Scientist: The target is a DUF4265 domain-containing protein from Luteibacter, possibly just one domain of it.

Target sequence: MKHQERGLVVAHKHPVWRDRATSVFHMLAGVHGGRSRWEQLWWRRTARGRFTLCCIPFLIDDLALGDEVETNACHIVRRIARRSGQVTFRVRIGGHEPGMRDQVLKASEVFEPLAEWSAPNLLALSVHESRARPLGDRLAILAGQKMIEVDTGRIADGHRSPVQR

Starting minibinder, 78 residues: MNLKLLMEIFEFAFELIKKAVKKYKKKMSLEEFAKKVKEDYQKEVEEFLKKRGLDDIKLDFLDVDVVKSIYQSINEKE

In silico complex, binder last:
């Protein structure tokens, strides 16, 4: 079987709310250069056709931990029904020195983020929007020092995401 | 690409595959199915994408692994 044009599927090994989750299903995360990118996400069913997100998105923008979605019977997400107030930051750690991961976590810990690793150097953080600006400012300092690269997946009130509106 | 658009694309792919499952009603491999869907529904996909300004997007969301996932979801409907 040829696999040259297969899409990418990203999954979560350690979703932050694994114990709450009742379901696992995919969303389309992007279409680039003839390839689709998919993210397998963990959800807690709250009602018929309603699910809250139990992991921190690695790829999908404008969706955050705890957001509630509406689906059809086959788990096709149709809309976001309620925002949780969480904001996602995605961090690429540029250095390979021992302890660099711990340094980034230590620098952000005062803001009490939840965290998932999608790869040894790729970190996703989630914080309530009330702490998003100070966390973003802290991460920007580290980015200016060339320790990390930072992207956000959702705009909170008054904080602009690099993602297209 | 924004999330709303991505959700619309996924729902479109799901409905298109559901139509094809009803239409084809015979045994074939998932590879044969995916190829046949691409051939039979090319214009419908092109129109869908054109209306949304996505004229240059390929049909890779219909590759074999994606089609398999959607096909299994339809047959295992909960």
């Amino acid at each position: 079987m040829k696999h040259q044009e297969r899409g990418l599927v990203v999954a979560h090994k350690h979703p932050v709310w694994r114990d709450r989750a009742t379901s696992v299903f995919h969303m389309l995360a992007g279409v680039h250069g003839g390839r689709s990118r998919w993210e397998q996400l963990w959800w807690r069913r709250t009602a018929r056709g309603r699910f809250t997100l139990c992991c921190i998105p690695f790829l999908i923008d404008d969706l955050a931990l705890g957001d509630e979605v509406e689906t059809n019977a086959c788990h096709i997400v149709r809309r976001i029904a309620r925002r949780s107030g969480q904001v996602t930051f995605r961090v690429r750690i540029g250095g390979h020195e021992p302890g660099m991961r711990d340094q980034v976590l230590k620098a952000s810990e005062v803001f009490e983020p939840l965290a998932e690793w999608s790869a040894p150097n790729l970190l996703a953080l989630s914080v309530h929007e009330s702490r998003a600006r100070p966390l973003g400012d802290r991460l920007a300092i580290l980015a200016g020092q060339k320790m990390i690269e930072v992207d956000t997946g959702r705009i909170a009130d008054g904080h602009r995401s690099p993602v297209q509106r | 690409m924004n999330l709303k658009l991505l959700m619309e694309i996924f729902e479109f792919a799901f409905e298109l595959i559901k139509k094809a499952v009803k239409k084809y009603k015979k045994k074939m491999s998932l590879e044969e199915f995916a190829k046949k869907v691409k051939e039979d529904y090319q214009k419908e996909v092109e129109e869908f994408l054109k209306k949304r300004g996505l004229d240059d997007i390929k049909l890779d969301f219909l590759d074999v692994d994606v089609v398999k996932s959607i096909y299994q979801s339809i047959n295992e409907k909960e």

Where does the binder sit?

Colleague: On a site made mostly of strands, including the target's Met27, Leu28, Trp38 and Ile76, with neighbouring loops. The binder meets it with helices 1 and 3. All structures and outcomes here are computed predictions, not measurements.

Scientist: Call the best design so far the template. Characterise the outcome of Glu11→Leu/Ala34→Val/Asp63→Val.

Colleague: Improved predicted binding, so this mutant becomes the template. Leu11 in helix 1 still lies against the target's Ile76 and Arg78, giving up the salt bridge to the latter. Position 34 in helix 2 stays off the interface, and Val63 in helix 3 lets go of target Arg6 and Gly7. The pose shifts: binder Asp65 trades a salt bridge with Arg6 for hydrogen bonds to target Ser36, and binder Ser69 meets target Trp38. No single substitution can take the credit.

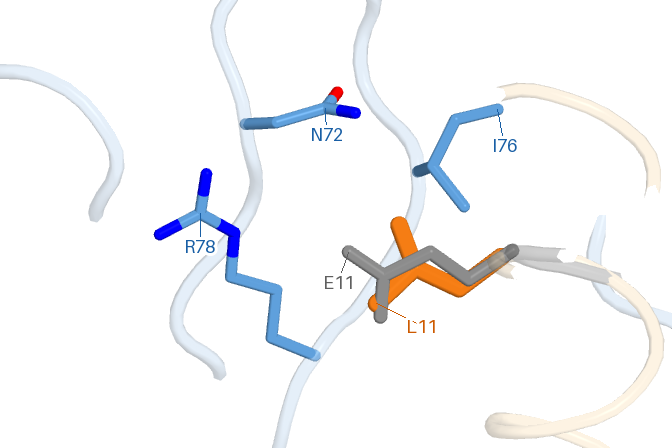
Glu11→Leu near target Asn72, Ile76 and Arg78, with the old side chain gray, the new one orange and target residues blue. Throughout, dashed lines are the polar contacts of just the one model drawn; a bond that most other predictions lack is treated as absent in the text.

Scientist: Weaker or stronger with Leu3→Phe?

Colleague: Weaker, as modelled. Leu3, early in helix 1, rests on the target's Ile60, Asp62 and Ile80. The ring also reaches target Met27 and Leu63, but binder Met7 loses Met27, and binder Asp65 loses its bond to the target's Ser36 backbone. The extra bulk may disturb the fit elsewhere.

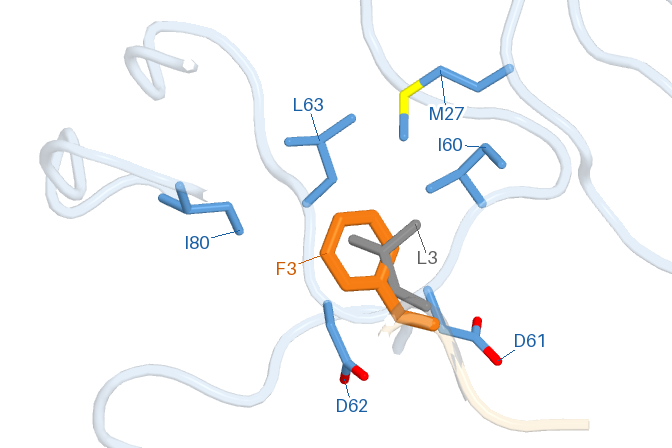
Leu3→Phe among target Met27, Ile60, Asp62, Leu63 and Ile80.

Scientist: Does Leu3→Lys/Leu6→Thr improve on the template?

Colleague: No, predicted binding declines sharply. In the template, Leu6 of helix 1 covers the target's Leu28, Ala29 and Gly30. The mutant cannot be placed reliably, so its contacts are unknown. Replacing both leucines with polar residues plausibly removes needed hydrophobic packing.

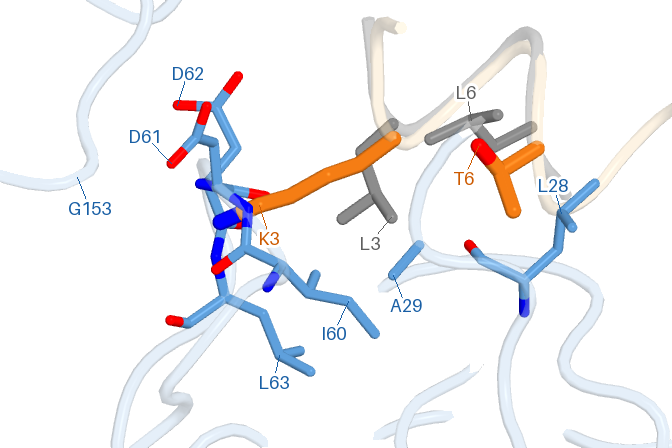
Leu3→Lys/Leu6→Thr laid onto the template's pose, near target Leu28, Ala29, Ile60 and Asp62.

Scientist: Say we put in Leu6→Tyr/Phe10→Leu/Val64→Thr. Gain, loss or no real change?

Colleague: A large predicted loss. Tyr6 keeps leucine's neighbours, Leu10 in helix 1 touches target Trp38 and Ile76 as phenylalanine does, and position 64 in helix 3 has no lasting contact either way. The contacts don't explain the drop.

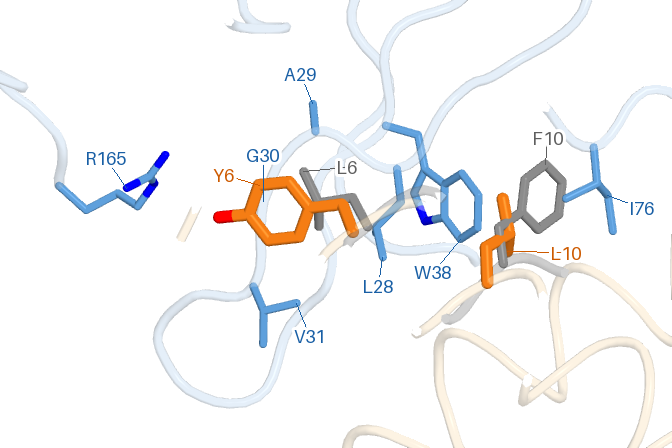
Leu6→Tyr/Phe10→Leu with target Leu28, Ala29, Gly30, Trp38 and Ile76.

Scientist: How would you characterise Leu3→Glu/Leu11→Phe?

Colleague: Severely impaired binding in the prediction, with no dependable pose. Glutamate would bring a negative charge beside the target's Asp62 and the isoleucines that Leu3 touches. That looks unfavourable, though a ring at position 11 might also fit poorly against target Ile76 and Arg78.

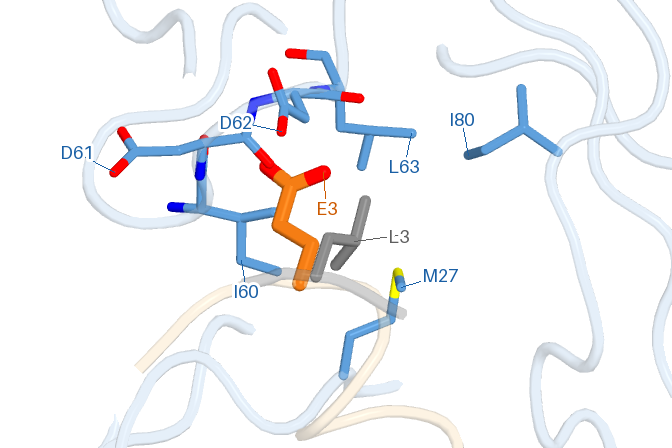
Leu3→Glu laid onto the template's pose, near target Ile60, Asp61, Asp62 and Ile80.

Scientist: Is the binder weaker or stronger with Leu6→Ile?

Colleague: Much weaker, by prediction. Ile6 keeps target Leu28 and Ala29 but loses Gly30, and the pose shifts. Binder Leu3 swaps target Ile60 for Leu63, Met7 leaves target Met27, and Asp65 loses its bond to the target backbone. Isoleucine is the same size as leucine but branches nearer the main chain, so this stretch of strand seems sensitive to shape.

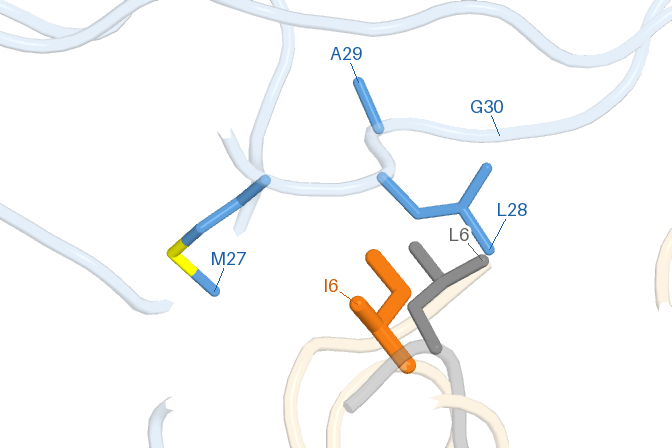
Leu6→Ile beside target Met27, Leu28, Ala29 and Gly30.

Scientist: Compared with the template, does Asp65→Lys bind better?

Colleague: No, computed binding falls steeply. Asp65 in helix 3 hydrogen-bonds to both the side chain and backbone of target Ser36. Lys65 only grazes target Leu28, and the binder adopts a different pose. Lysine's side chain cannot accept hydrogen bonds, which suggests that those made by aspartate help position the helix.

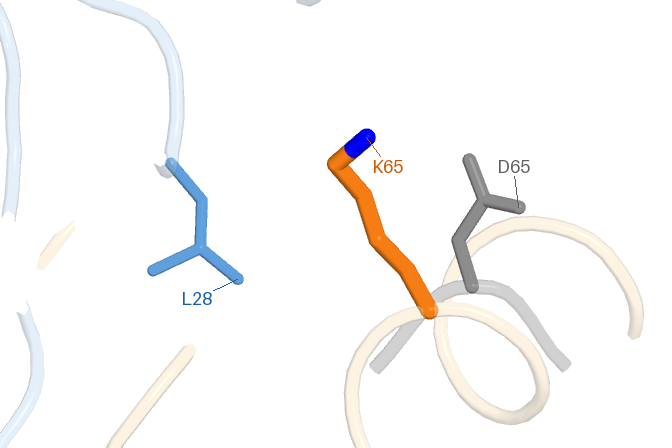
Asp65→Lys near target Leu28, with the old binder laid onto the new pose.

Scientist: Suppose we introduce Leu6→Phe/Glu31→Asn. Gain, loss or neither?

Colleague: A predicted loss. Phe6 covers the same target residues as leucine, Leu28 through Gly30, while position 31 in helix 2 stays off the interface. The ring may fit less well, but the contacts show no cause.

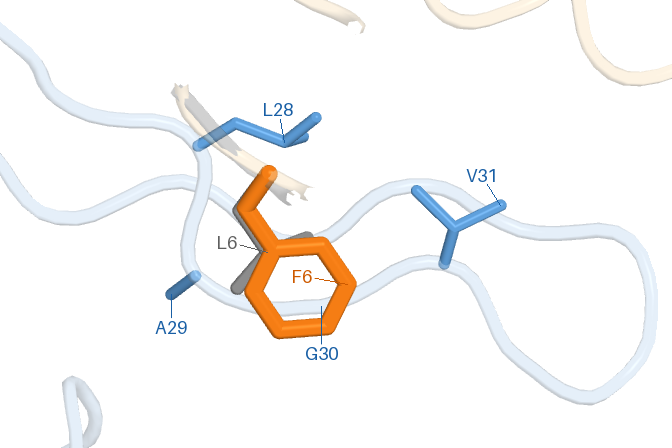
Leu6→Phe beside target Leu28, Ala29, Gly30 and Val31.

Scientist: Characterise the outcome of Phe10→Gln.

Colleague: Improved predicted binding, and this mutant is the new template. Phe10 lies against target Trp38 and Ile76. Gln10 keeps Trp38, reaches Met27 and Leu28, and hydrogen-bonds to the Leu28 backbone. Binder Phe14, Ile70 and Ile74 pick up target Asn72, Ile76 and Cys74 respectively, though Leu3 loses target Ile60. The likely lesson is that a strand lined with hydrophobic side chains can still offer a backbone partner to a well-placed amide.

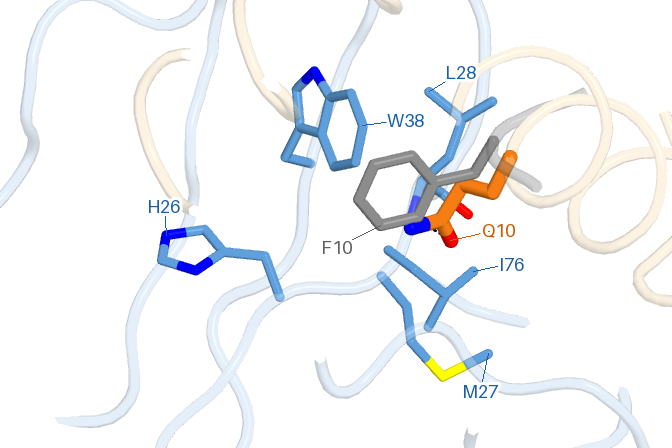
Phe10→Gln among target His26, Met27, Leu28, Trp38 and Ile76.

Scientist: Weaker or stronger with Phe14→Leu?

Colleague: Neither, as modelled, so Phe14 stays. At this helix 1 position, leucine retains target Cys74 and Ile76 but not Asn72. Binder Met7 and Gln10 lose target Met27 and Phe61 loses target Val31, while Leu62 gains target Val31 and Ser36. A smaller hydrophobic residue appears sufficient.

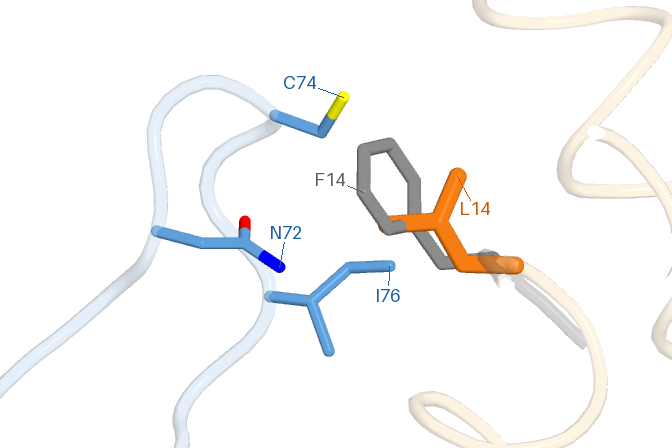
Phe14→Leu beside target Asn72, Cys74 and Ile76.

Scientist: Does Gln10→Asn/Asp65→Glu/Ser69→Tyr improve on the template?

Colleague: No, predicted binding declines. The shorter Asn10 touches target Leu28, Trp38 and Ile76 without the backbone hydrogen bond. In this template, Asp65 forms a salt bridge with target Arg35 and bonds to the Ser36 backbone, whereas the longer Glu65 merely brushes that region. Tyr69 keeps Trp38 and adds a hydrogen bond to target His26. Side-chain length may matter at 10 and 65, but the effects aren't separated.

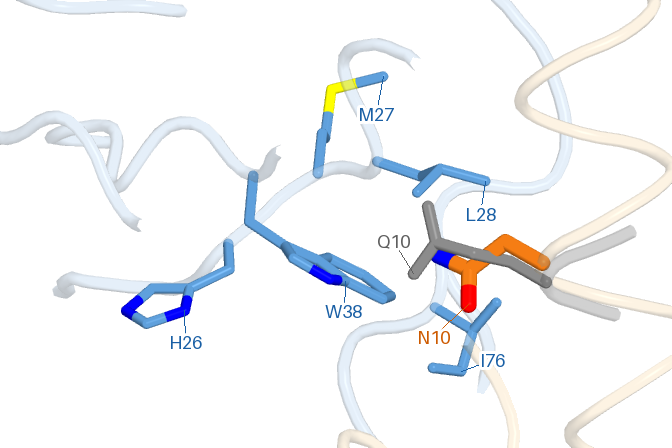
Gln10→Asn among target Met27, Leu28, Trp38 and Ile76.

Scientist: Say we engineer in Leu3→Tyr. Gain, loss or no real change?

Colleague: A computed loss. Tyr3 keeps target Asp62 and Ile80 and adds Asp61, but binder Phe61 comes away from target Val31 and Ser36. As with phenylalanine, a ring here seems to gain local contact at a cost elsewhere.

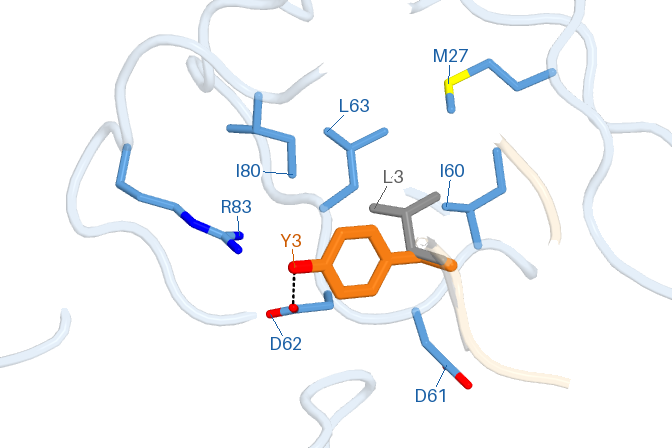
Leu3→Tyr near target Ile60, Asp61, Asp62 and Ile80.

Scientist: What is the outcome of Leu3→Ile?

Colleague: Essentially unchanged predicted binding, so Leu3 stays. Ile3 keeps target Asp62 and exchanges Ile80 for Met27, Ile60 and Leu63, while binder Met7 loses Met27. This position apparently accepts either branching pattern, unlike position 6.

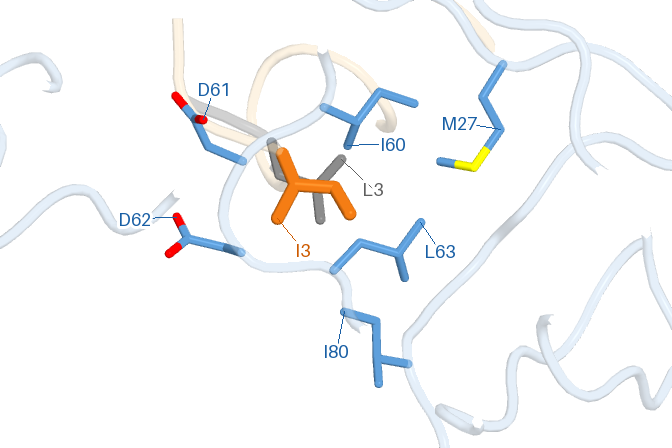
Leu3→Ile among target Met27, Ile60, Asp62, Leu63 and Ile80.

Scientist: Weaker or stronger with Ser69→Lys?

Colleague: Neither, by prediction, and the template stands. Both side chains meet target Trp38 from helix 3, and binder Phe61 gains target Gly34. The added charge forms no salt bridge, which may be why it matters little.

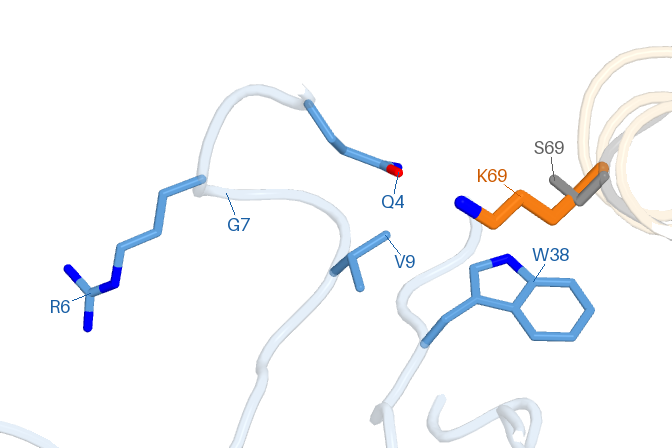
Ser69→Lys with target Gln4, Arg6, Gly7, Val9 and Trp38.

Scientist: Does Leu6→Asp/Leu11→Ala/Asp65→Trp bind better than the template?

Colleague: No, expected binding is far poorer, and no trustworthy pose emerges. Asp6 would put a charge against target Leu28, Ala11 offers less surface to target Ile76 and Arg78, and Trp65 cannot form the salt bridge to target Arg35. Any of these could contribute.

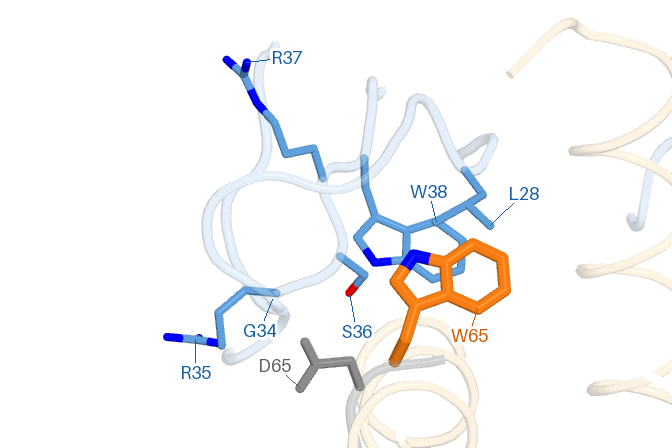
Asp65→Trp laid onto the template's pose, near target Gly34, Arg35, Ser36 and Trp38.

Scientist: Suppose we make Gln10→Leu/Phe14→Met/Phe61→Tyr. Gain, loss or neither?

Colleague: A large predicted loss. Leu10 touches target Trp38 and Ile76 but cannot make glutamine's hydrogen bond. Met14 keeps only target Ile76, and Tyr61 in helix 3 loses phenylalanine's hold on target Val31, Arg35 and Ser36. The pose shifts, and despite some new contacts elsewhere, binder Ile70 and Ile74 disengage. The damage may be shared between both helices.

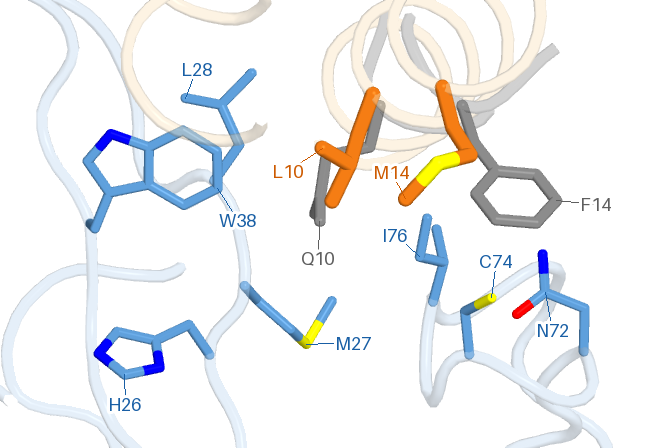
Gln10→Leu/Phe14→Met with target Met27, Leu28, Trp38, Asn72, Cys74 and Ile76.

Scientist: Characterise the outcome of Glu15→Ser/Val64→Phe.

Colleague: Improved predicted binding, making this the template. Neither position 15 in helix 1 nor 64 in helix 3 touches the target steadily, before or after. Binder Leu62 gains target Val31 and Ser36, Phe61 moves from target Arg35 and Ser36 to Gly34, and Phe14 leaves target Asn72. An indirect adjustment of helix 3 is possible, but the contacts don't establish the cause.

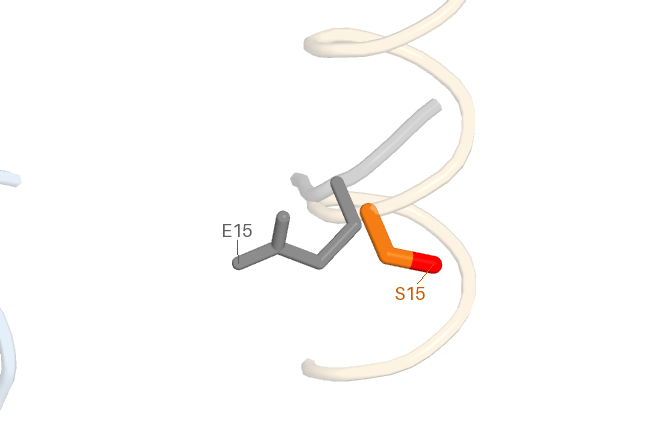
Glu15→Ser, with no target residue close enough to be drawn.

Scientist: Which design is best overall?

Colleague: That last mutant, which carries Phe10→Gln/Glu11→Leu/Glu15→Ser/Ala34→Val/Asp63→Val/Val64→Phe. Its interface is confidently modelled, and its predicted binding is far better than the starting design's.

Final sequence: MNLKLLMEIQLFAFSLIKKAVKKYKKKMSLEEFVKKVKEDYQKEVEEFLKKRGLDDIKLDFLVFDVVKSIYQSINEKE

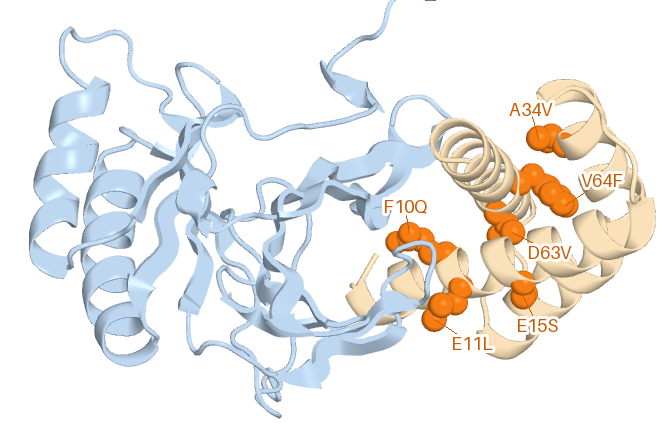
The whole final complex, with the target pale blue, the binder pale orange and side chains that differ from the start as orange spheres.

Scientist: So what does this target want from a binder?

Colleague: The predictions favour a hydrophobic face with precisely placed polar groups. On helix 1, that means leucine or isoleucine at 3, leucine at 6 against target Leu28 and Ala29, and glutamine at 10 bonding to the Leu28 backbone. Leu11 and either phenylalanine or leucine at 14 cover target Ile76. Binder Met7 and Ile9 add packing, though no alternatives are compared.

On helix 3, they favour aspartate at 65, paired with target Arg35 and Ser36 and flanked by hydrophobic contacts from binder Phe61, Leu62, Val66, Ile70 and Ile74. Position 69 accepts serine or lysine.

They disfavour phenylalanine or tyrosine at 3, isoleucine at 6 and lysine at 65. Charges at 3, polar or aromatic residues at 6, asparagine or leucine at 10, and glutamate or tryptophan at 65 also look worth avoiding, although that evidence comes only from combined substitutions.